Scientist: The target is a DUF3846 domain-containing protein from Bacillales: MNVYAINFNTKTFKIEADVHEIEYNNLDEQYEKLVELLNAEGLDVIDYNDDIAILVDDRGFEKKNNPVFEVKTEDNISCQLAGKLLFVRNIYNEESTDFGSITPQDVFHLKNNLLIALTGVLENTL

The starting antibody Fv, numbered sequentially along each heavy (HC) and light (LC) chain, is: VH: QVQLVQSGAEVKKPGSSVKVSCKASGGTFSNLTISWVRQAPGQGLEWMGRIIIRVGTANYAQKFQGRVTITADESTSTAYMELSSLRSEDTAVYYCASPFRDEGSSYNILDIWGQGTMVTVSS VL: DIQMTQSPSSLSASVGDRVTITCRASQGIYKQLAWYQQKPGKAPKLLIYDASKLQTGVPSRFSGSGSGTDFTFTISSLQPEDIATYYCQQHLNGLRTFGGGTKVEIK

Structure prediction before any mutation:
């Protein structure tokens, strides 16, 4: 699956975005690959809209040198998120929703519409 | 080991507000995330929201958005939950809870719980 | 919000019986499911996290299994002290949605 990632590069002082490809054989392995891509032990999920979810380290606020982003959902809800952000597609099945590949159309939408700002870097570096 | 101790029971009138306290001990308060969960008599558990103390950011369940405010005071190691515009259906036991801190476990798990605070809303 | 459907809402069993409780999520939550025990007048107690991992100090008669949307909690041999209400809770996201609970009683 393809994942759109946003992070903060502390050497260049720039927000960086790219697309990663991950491979998995089952949904449990998908979770492990997503958590690994976040450099995390677990993840949290925030819906940007019905179709796009944001994945983030659920321990992100505990970790030194993590960026803190303020992100606005399409419904204009502001939230603060710590660490690397992964954008994935919500795939609606009959009785469940799973995560799937971010599409080129999704990436284009995010590049033009996502409201995101770096609000800080977590304290133990300041 | 982190421990959570809550304020005492309260009786409130409809339309008023309640502010429940949750004092933490046995750990570094600024590293905690404190969640609030309520339980109406004979009913199940209902998650209300949380505060991430290190940055002072709170997130709320949609049902309580606009009525609940969760705050923290680092100088007293105390978190607060304030619920406004009280109705009779807000009668419940209110719990604070915090995730387990073991390496490799999720922070979305609630394994440290306060004793609960009964809030009764009656006319 | 991730909806958690828990069943049955109550059950009665004899001491020594195998008790099984199920929980279904409205979307895939991988193994991000916890089980809690609550006795009357007490705060909930965490028993199981990550679908199948026992919290420290929890007796081995308690077990959990499942992944994705369907999860099972089992008491292999019901004891008198296991009379409680049991709740599942998804821990995939920060909303921490609970199931409706299952009240377990002794016949």
């Amino acid at each position: 699956m393809n994942v759109y990632a946003i992070n903060f590069n502390t050497k260049t002082f720039k927000i960086e975005a790219d697309v990663h490809e991950i491979e998995y054989n089952n949904l449990d392995e998908q979770y492990e690959k997503l958590v690994e891509l976040l450099n995390a032990e677990g993840l949290d999920v925030i819906d940007y809209n019905d179709d796009i979810a944001i994945l983030v380290d659920d321990r992100g606020f505990e970790k030194k040198n993590n960026p803190v982003f303020e992100v606005k959902t399409e419904d204009n809800i502001s939230c603060q998120l710590a660490g690397k952000l992964l954008f994935v597609r919500n795939i609606y099945n009959e009785e469940s929703t799973d995560f799937g590949s971010i599409t080129p159309q999704d990436v284009f939408h995010l590049k033009n519409n996502l409201l995101i700002a770096l609000t800080g870097v977590l304290e133990n570096t300041l | 080991q982190v421990q959570l101790v809550q304020s005492g029971a309260e009786v409130k009138k409809p339309g008023s507000s309640v502010k429940v306290s949750c004092k933490a001990s046995g750990g570094t308060f600024s590293n905690l995330t404190i969640s609030w969960v309520r339980q109406a008599p004979g009913q199940g558990l209902e998650w209300m929201g949380r505060i991430i103390i290190r940055v002072g950011t709170a997130n709320y369940a949609q049902k309580f958005q606009g009525r609940v405010t969760i705050t923290a005071d680092e100088s007293t190691s105390t978190a607060y939950m304030e619920l406004s515009s009280l109705r009779s259906e807000d009668t419940a036991v209110y719990y604070c809870a915090s995730p387990f801190r073991d390496e490799g476990s999720s922070y979305n798990i609630l394994d440290i719980w306060g004793q609960g605070t009964m809030v009764t809303v009656s006319s | 919000d991730i909806q958690m459907t828990q069943s049955p809402s109550s059950l009665s069993a004899s001491v020594g019986d195998r008790v099984t409780i199920t929980c279904r999520a409205s979307q895939g939550i991988y193994k991000q499911l916890a089980w809690y025990q609550q006795k009357p007048g007490k705060a909930p107690k965490l028993l199981i996290y990550d679908a199948s991992k026992l919290q420290t100090g929890v007796p081995s008669r308690f077990s959990g299994s499942g992944s994705g949307t369907d999860f099972t909690f089992t008491i292999s041999s019901l004891q008198p002290e296991d009379i409680a209400t049991y709740y599942c809770q998804q821990h995939l996201n920060g909303l921490r949605t609970f199931g409706g609970g299952t009240k377990v009683e002794i016949k």

Colleague: All structures and binding outcomes here are computed rather than measured.

Scientist: Does HC E103S with Y107N raise, lower or preserve binding?

Colleague: It roughly preserves predicted binding, in a different pose. HC E103's light touch on target R59 disappears, and HC 107 trades target D58, R59 and E62 for a hydrogen bond to V45's backbone. The starting design remains our template, the best so far.

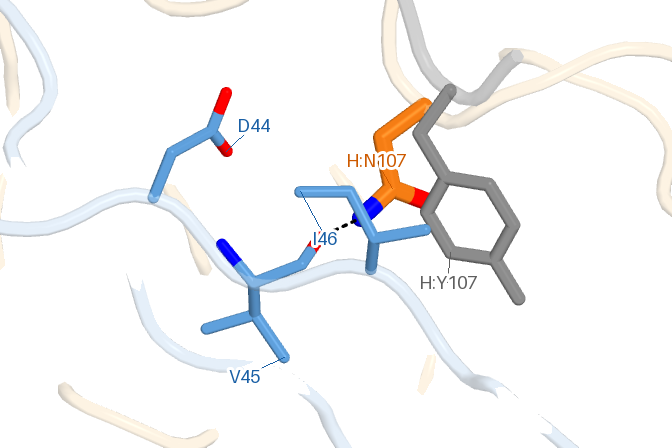
HC Y107N near target D44, V45 and I46, with the old binder laid onto the new pose (old side chain gray, new orange, target blue). In every panel, a dashed line is a polar contact in that particular model; the discussion ignores those that don't recur across predictions.

Scientist: If I drop HC R54L with G104Y, do I miss a better binder?

Colleague: No, predicted binding declines. HC R54 hydrogen-bonds to target F61's backbone, which leucine's side chain cannot do, and tyrosine adds bulk where HC G104 grazes target E41 and R59. No reliable pose emerges, so the cause is uncertain.

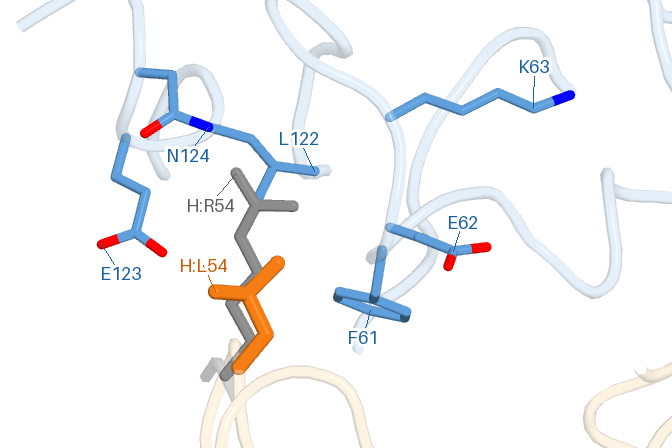
HC R54L, laid onto the template's pose, near target F61, E62 and L122.

Scientist: Is LC Y30S with N93Y expected to increase affinity?

Colleague: No, a decrease is expected. LC Y30 nestles against target L27, Y31 and F99 and hydrogen-bonds to Q30, while LC N93 rests on target V45. Losing one ring or crowding in another could hurt, but this candidate has no dependable pose.

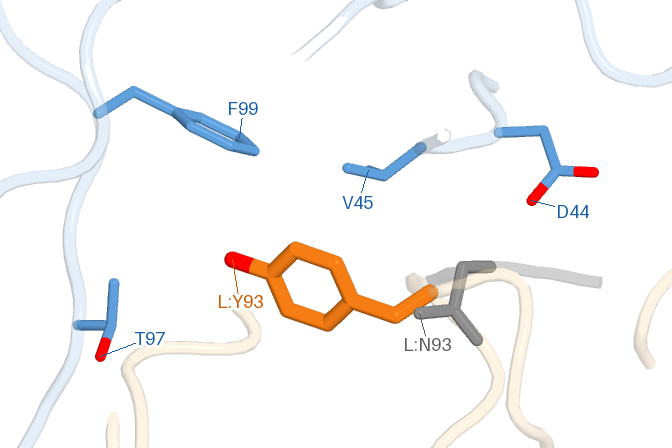
LC N93Y near target D44, V45, T97 and F99.

Scientist: Briefly, how does HC R54I with LC Q32E change binding?

Colleague: It erodes predicted binding, leaving the pose uncertain. Isoleucine cannot keep arginine's hydrogen bond to target F61. Glutamate puts a negative charge where LC Q32 hydrogen-bonds to target Y31, perhaps unwelcome on this acidic target.

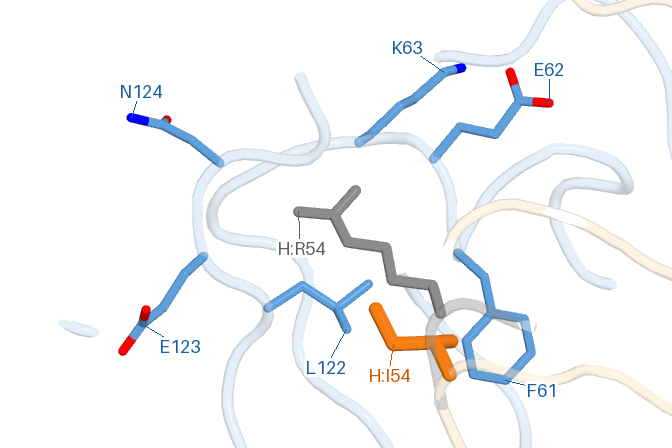
HC R54I near target F61, E62 and L122.

Scientist: What's the verdict on LC G28V with L92R?

Colleague: Unfavorable: weaker predicted binding, with no settled pose. LC G28 pairs backbones with target T97, and LC L92 leans on target V45. Valine may strain that pairing, or arginine may suit the nonpolar patch poorly.

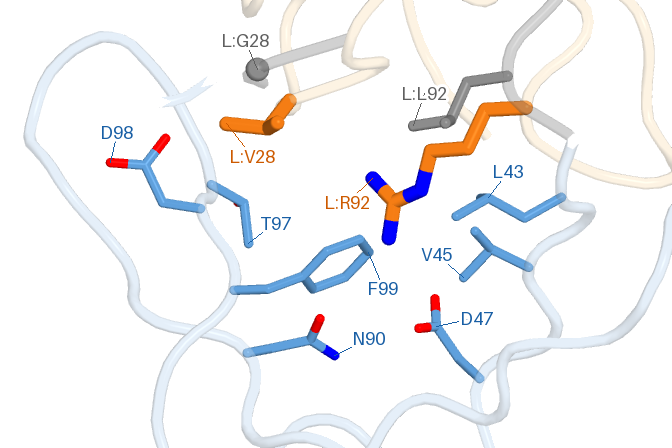
LC L92R and G28V near target V45, T97 and F99.

Scientist: Do HC T33Y and Y107R with LC G94A raise, lower or preserve binding?

Colleague: They raise predicted binding, and this candidate becomes the template. HC Y33 brushes target D58 and F61, where threonine had no stable contact. HC R107 only skims target D58 and R59, losing tyrosine's hydrogen bonds. LC 94's backbone bond moves from target D44 to V45, while HC N108 picks up D44. Better bonding along that strand may explain the gain, though no replacement is isolated.

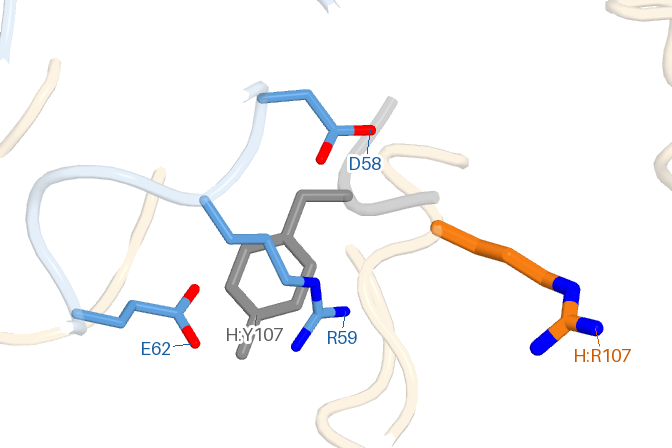
HC Y107R near target D58, R59 and E62.

Scientist: Would skipping HC Y33E with S105L mean missing a better binder?

Colleague: No, predicted binding falls sharply, and no credible pose remains. Glutamate replaces a ring near target D58 and F61, possibly repelling the aspartate. Leucine might disturb HC S105's backbone hydrogen bond to target R59.

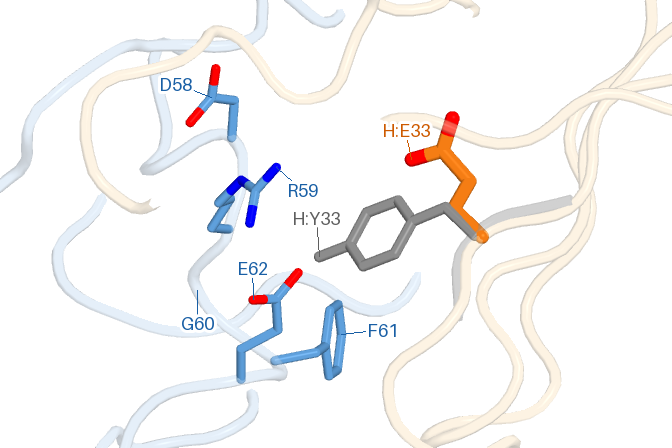
HC Y33E, laid onto the template's pose, near target D58, F61 and E62.

Scientist: Should HC R54K and R101E with LC L92D increase affinity?

Colleague: No, a large decrease is expected. In the template, HC R54 bonds to target F61, HC R101 salt-bridges target E62 despite nearby R59, and LC L92 lies against target V45 and F99. Burying aspartate there could be costly, but with simultaneous replacements and no trustworthy pose, that is inference.

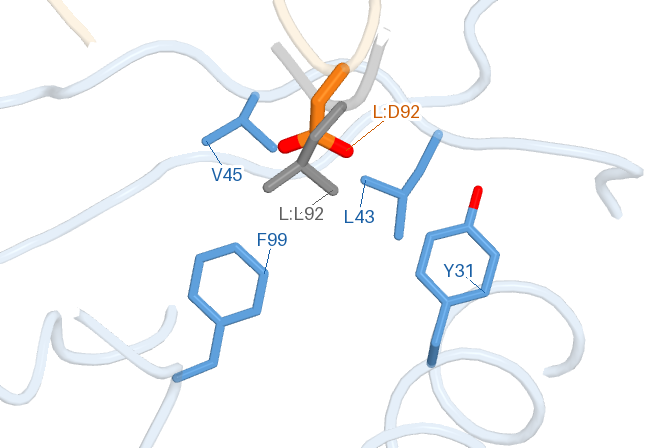
LC L92D near target Y31, L43, V45 and F99.

Scientist: How does HC Y33I with S105D change binding?

Colleague: It weakens modelled binding. HC I33 loses the ring's light contacts with target D58 and F61, and HC D105 merely grazes target R59, without serine's backbone bond. A new backbone pairing between LC L92 and target V45 apparently cannot compensate.

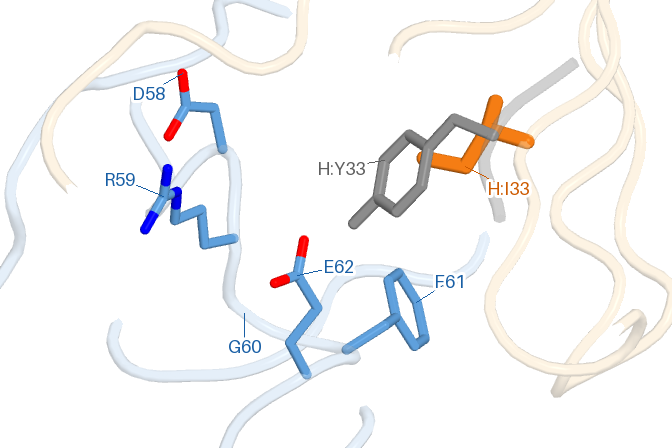
HC Y33I near target D58, F61 and E62.

Scientist: What's the binding verdict on LC Y30H with A94G?

Colleague: Unfavorable: much weaker predicted binding, with the pose unresolved. Histidine offers less nonpolar surface to target L27, Y31 and F99, while glycine's flexibility may loosen LC A94's backbone pairing with target V45. Either could contribute.

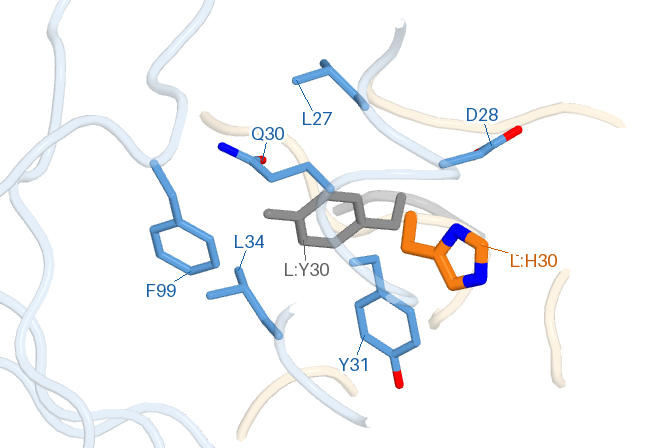
LC Y30H near target L27, Q30, Y31 and F99.

Scientist: Does HC S105I with LC Q32R and N93S raise, lower or preserve binding?

Colleague: It raises predicted binding, and all three enter the template. LC R32 keeps glutamine's packing and hydrogen bond with target Y31 and adds a salt bridge to D58. LC S93 hydrogen-bonds to target V45's backbone, where asparagine only packed. These gains plausibly outweigh HC I105 losing the backbone bond to target R59.

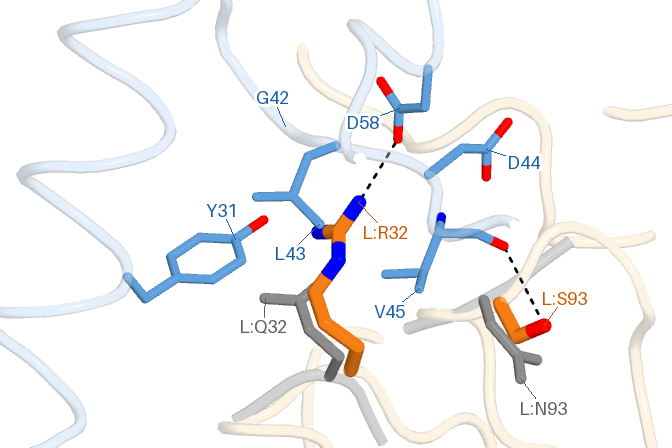
LC Q32R and N93S near target Y31, V45 and D58.

Scientist: Suppose I drop HC T57S with I105T. Do I miss a better binder?

Colleague: Yes, it is predicted to bind better and becomes the template. HC S57 still sits against target Q80 and adds a hydrogen bond to its backbone. HC T105, like isoleucine, just brushes target R59. The added bond may help, but the replacements' effects are not separated.

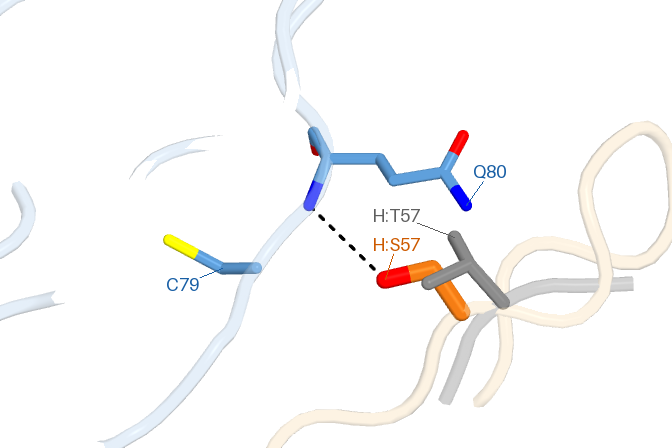
HC T57S near target C79 and Q80.

Scientist: Is HC G56S with R101E expected to increase affinity?

Colleague: Yes, an increase is expected, so both join the template. Neither position holds a stable target contact before or after, but HC D102 and T105 gain backbone hydrogen bonds to target R59. The effect may be indirect, through loop shape or charge. R101E's earlier appearance in a losing candidate evidently does not rule it out.

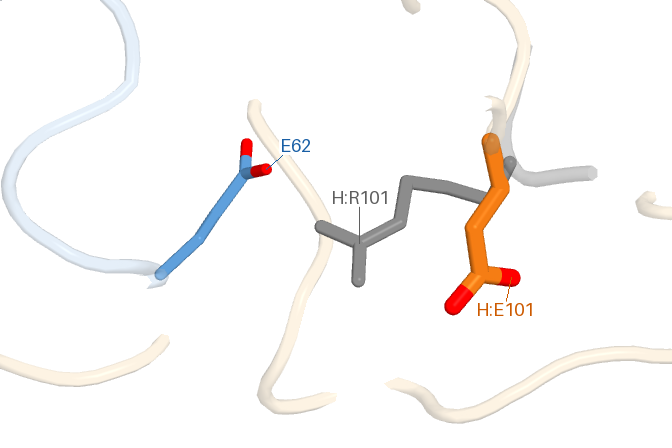
HC R101E near target E62.

Scientist: How does HC R54L with LC K53T and L95I change binding?

Colleague: It leaves predicted binding about as is, so the template stays. HC L54 packs against target F61, replacing arginine's hydrogen bonds to F61 and T125. Neither LC position engages the target before or after. HC Y33 loses target E62, perhaps offset by HC S57 bonding to target Q80 and LC L92 reaching target L43.

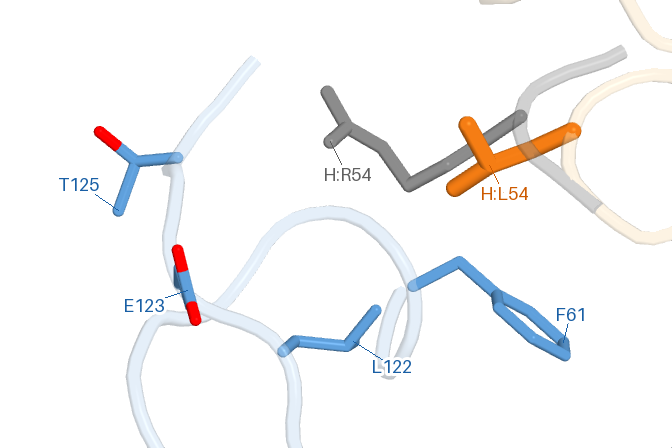
HC R54L near target F61, L122, E123 and T125.

Scientist: And the verdict on HC I53V with R54L?

Colleague: Indifferent: no real predicted change, and the template stands. HC 53 makes no lasting contact either way. HC L54 again swaps hydrogen bonds for packing against target F61, while HC S57 gains its bond to target Q80 and HC Y33 loses packing against target E62. Arginine at HC 54 seems dispensable in this background.

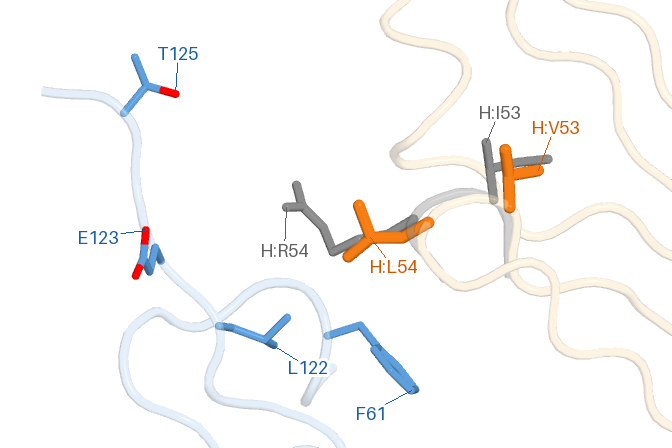
HC R54L and I53V near target F61, L122, E123 and T125.

Scientist: Which candidate is best overall?

Colleague: The one carrying HC T33Y, G56S, T57S, R101E, S105T and Y107R with LC Q32R, N93S and G94A. It is predicted to bind far better than the start, with a confidently modelled interface: VH: QVQLVQSGAEVKKPGSSVKVSCKASGGTFSNLYISWVRQAPGQGLEWMGRIIIRVSSANYAQKFQGRVTITADESTSTAYMELSSLRSEDTAVYYCASPFEDEGTSRNILDIWGQGTMVTVSS VL: DIQMTQSPSSLSASVGDRVTITCRASQGIYKRLAWYQQKPGKAPKLLIYDASKLQTGVPSRFSGSGSGTDFTFTISSLQPEDIATYYCQQHLSALRTFGGGTKVEIK

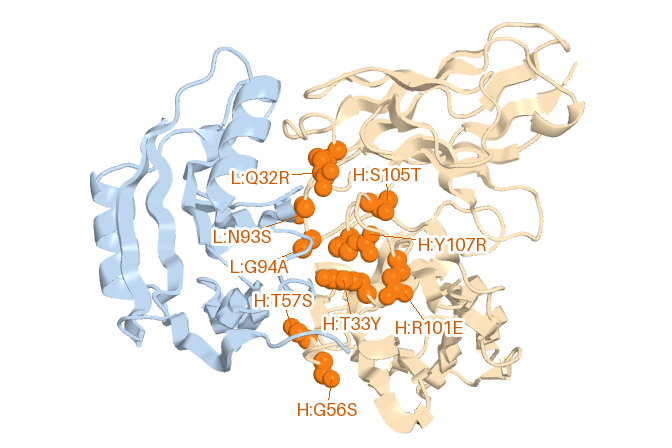
The final complex, with the target pale blue, the binder pale orange and side chains differing from the start as orange spheres.

Scientist: What does this target want from a binder?

Colleague: The predictions favor nonpolar packing surrounded by polar contacts. LC Y30's ring covers target L27, Y31 and F99, LC L92 meets target V45, and HC I52 and V55 meet target F61, where HC 54 can be arginine or leucine in the final background.

The target's acids favor positive partners: D28 with LC K31, D44 with HC R50, D58 with LC R32, and E62 with HC R107, joined by HC Y33's hydrogen bond. Small residues suit the backbone contacts: LC G28 at target T97, LC S93 and A94 at target V45, and HC T105 at target R59.

The predictions discourage replacing tyrosine at LC 30 or HC 33, charging LC 92, or putting an acid at LC 32. Those warnings are inferences, since each comes from replacements made together.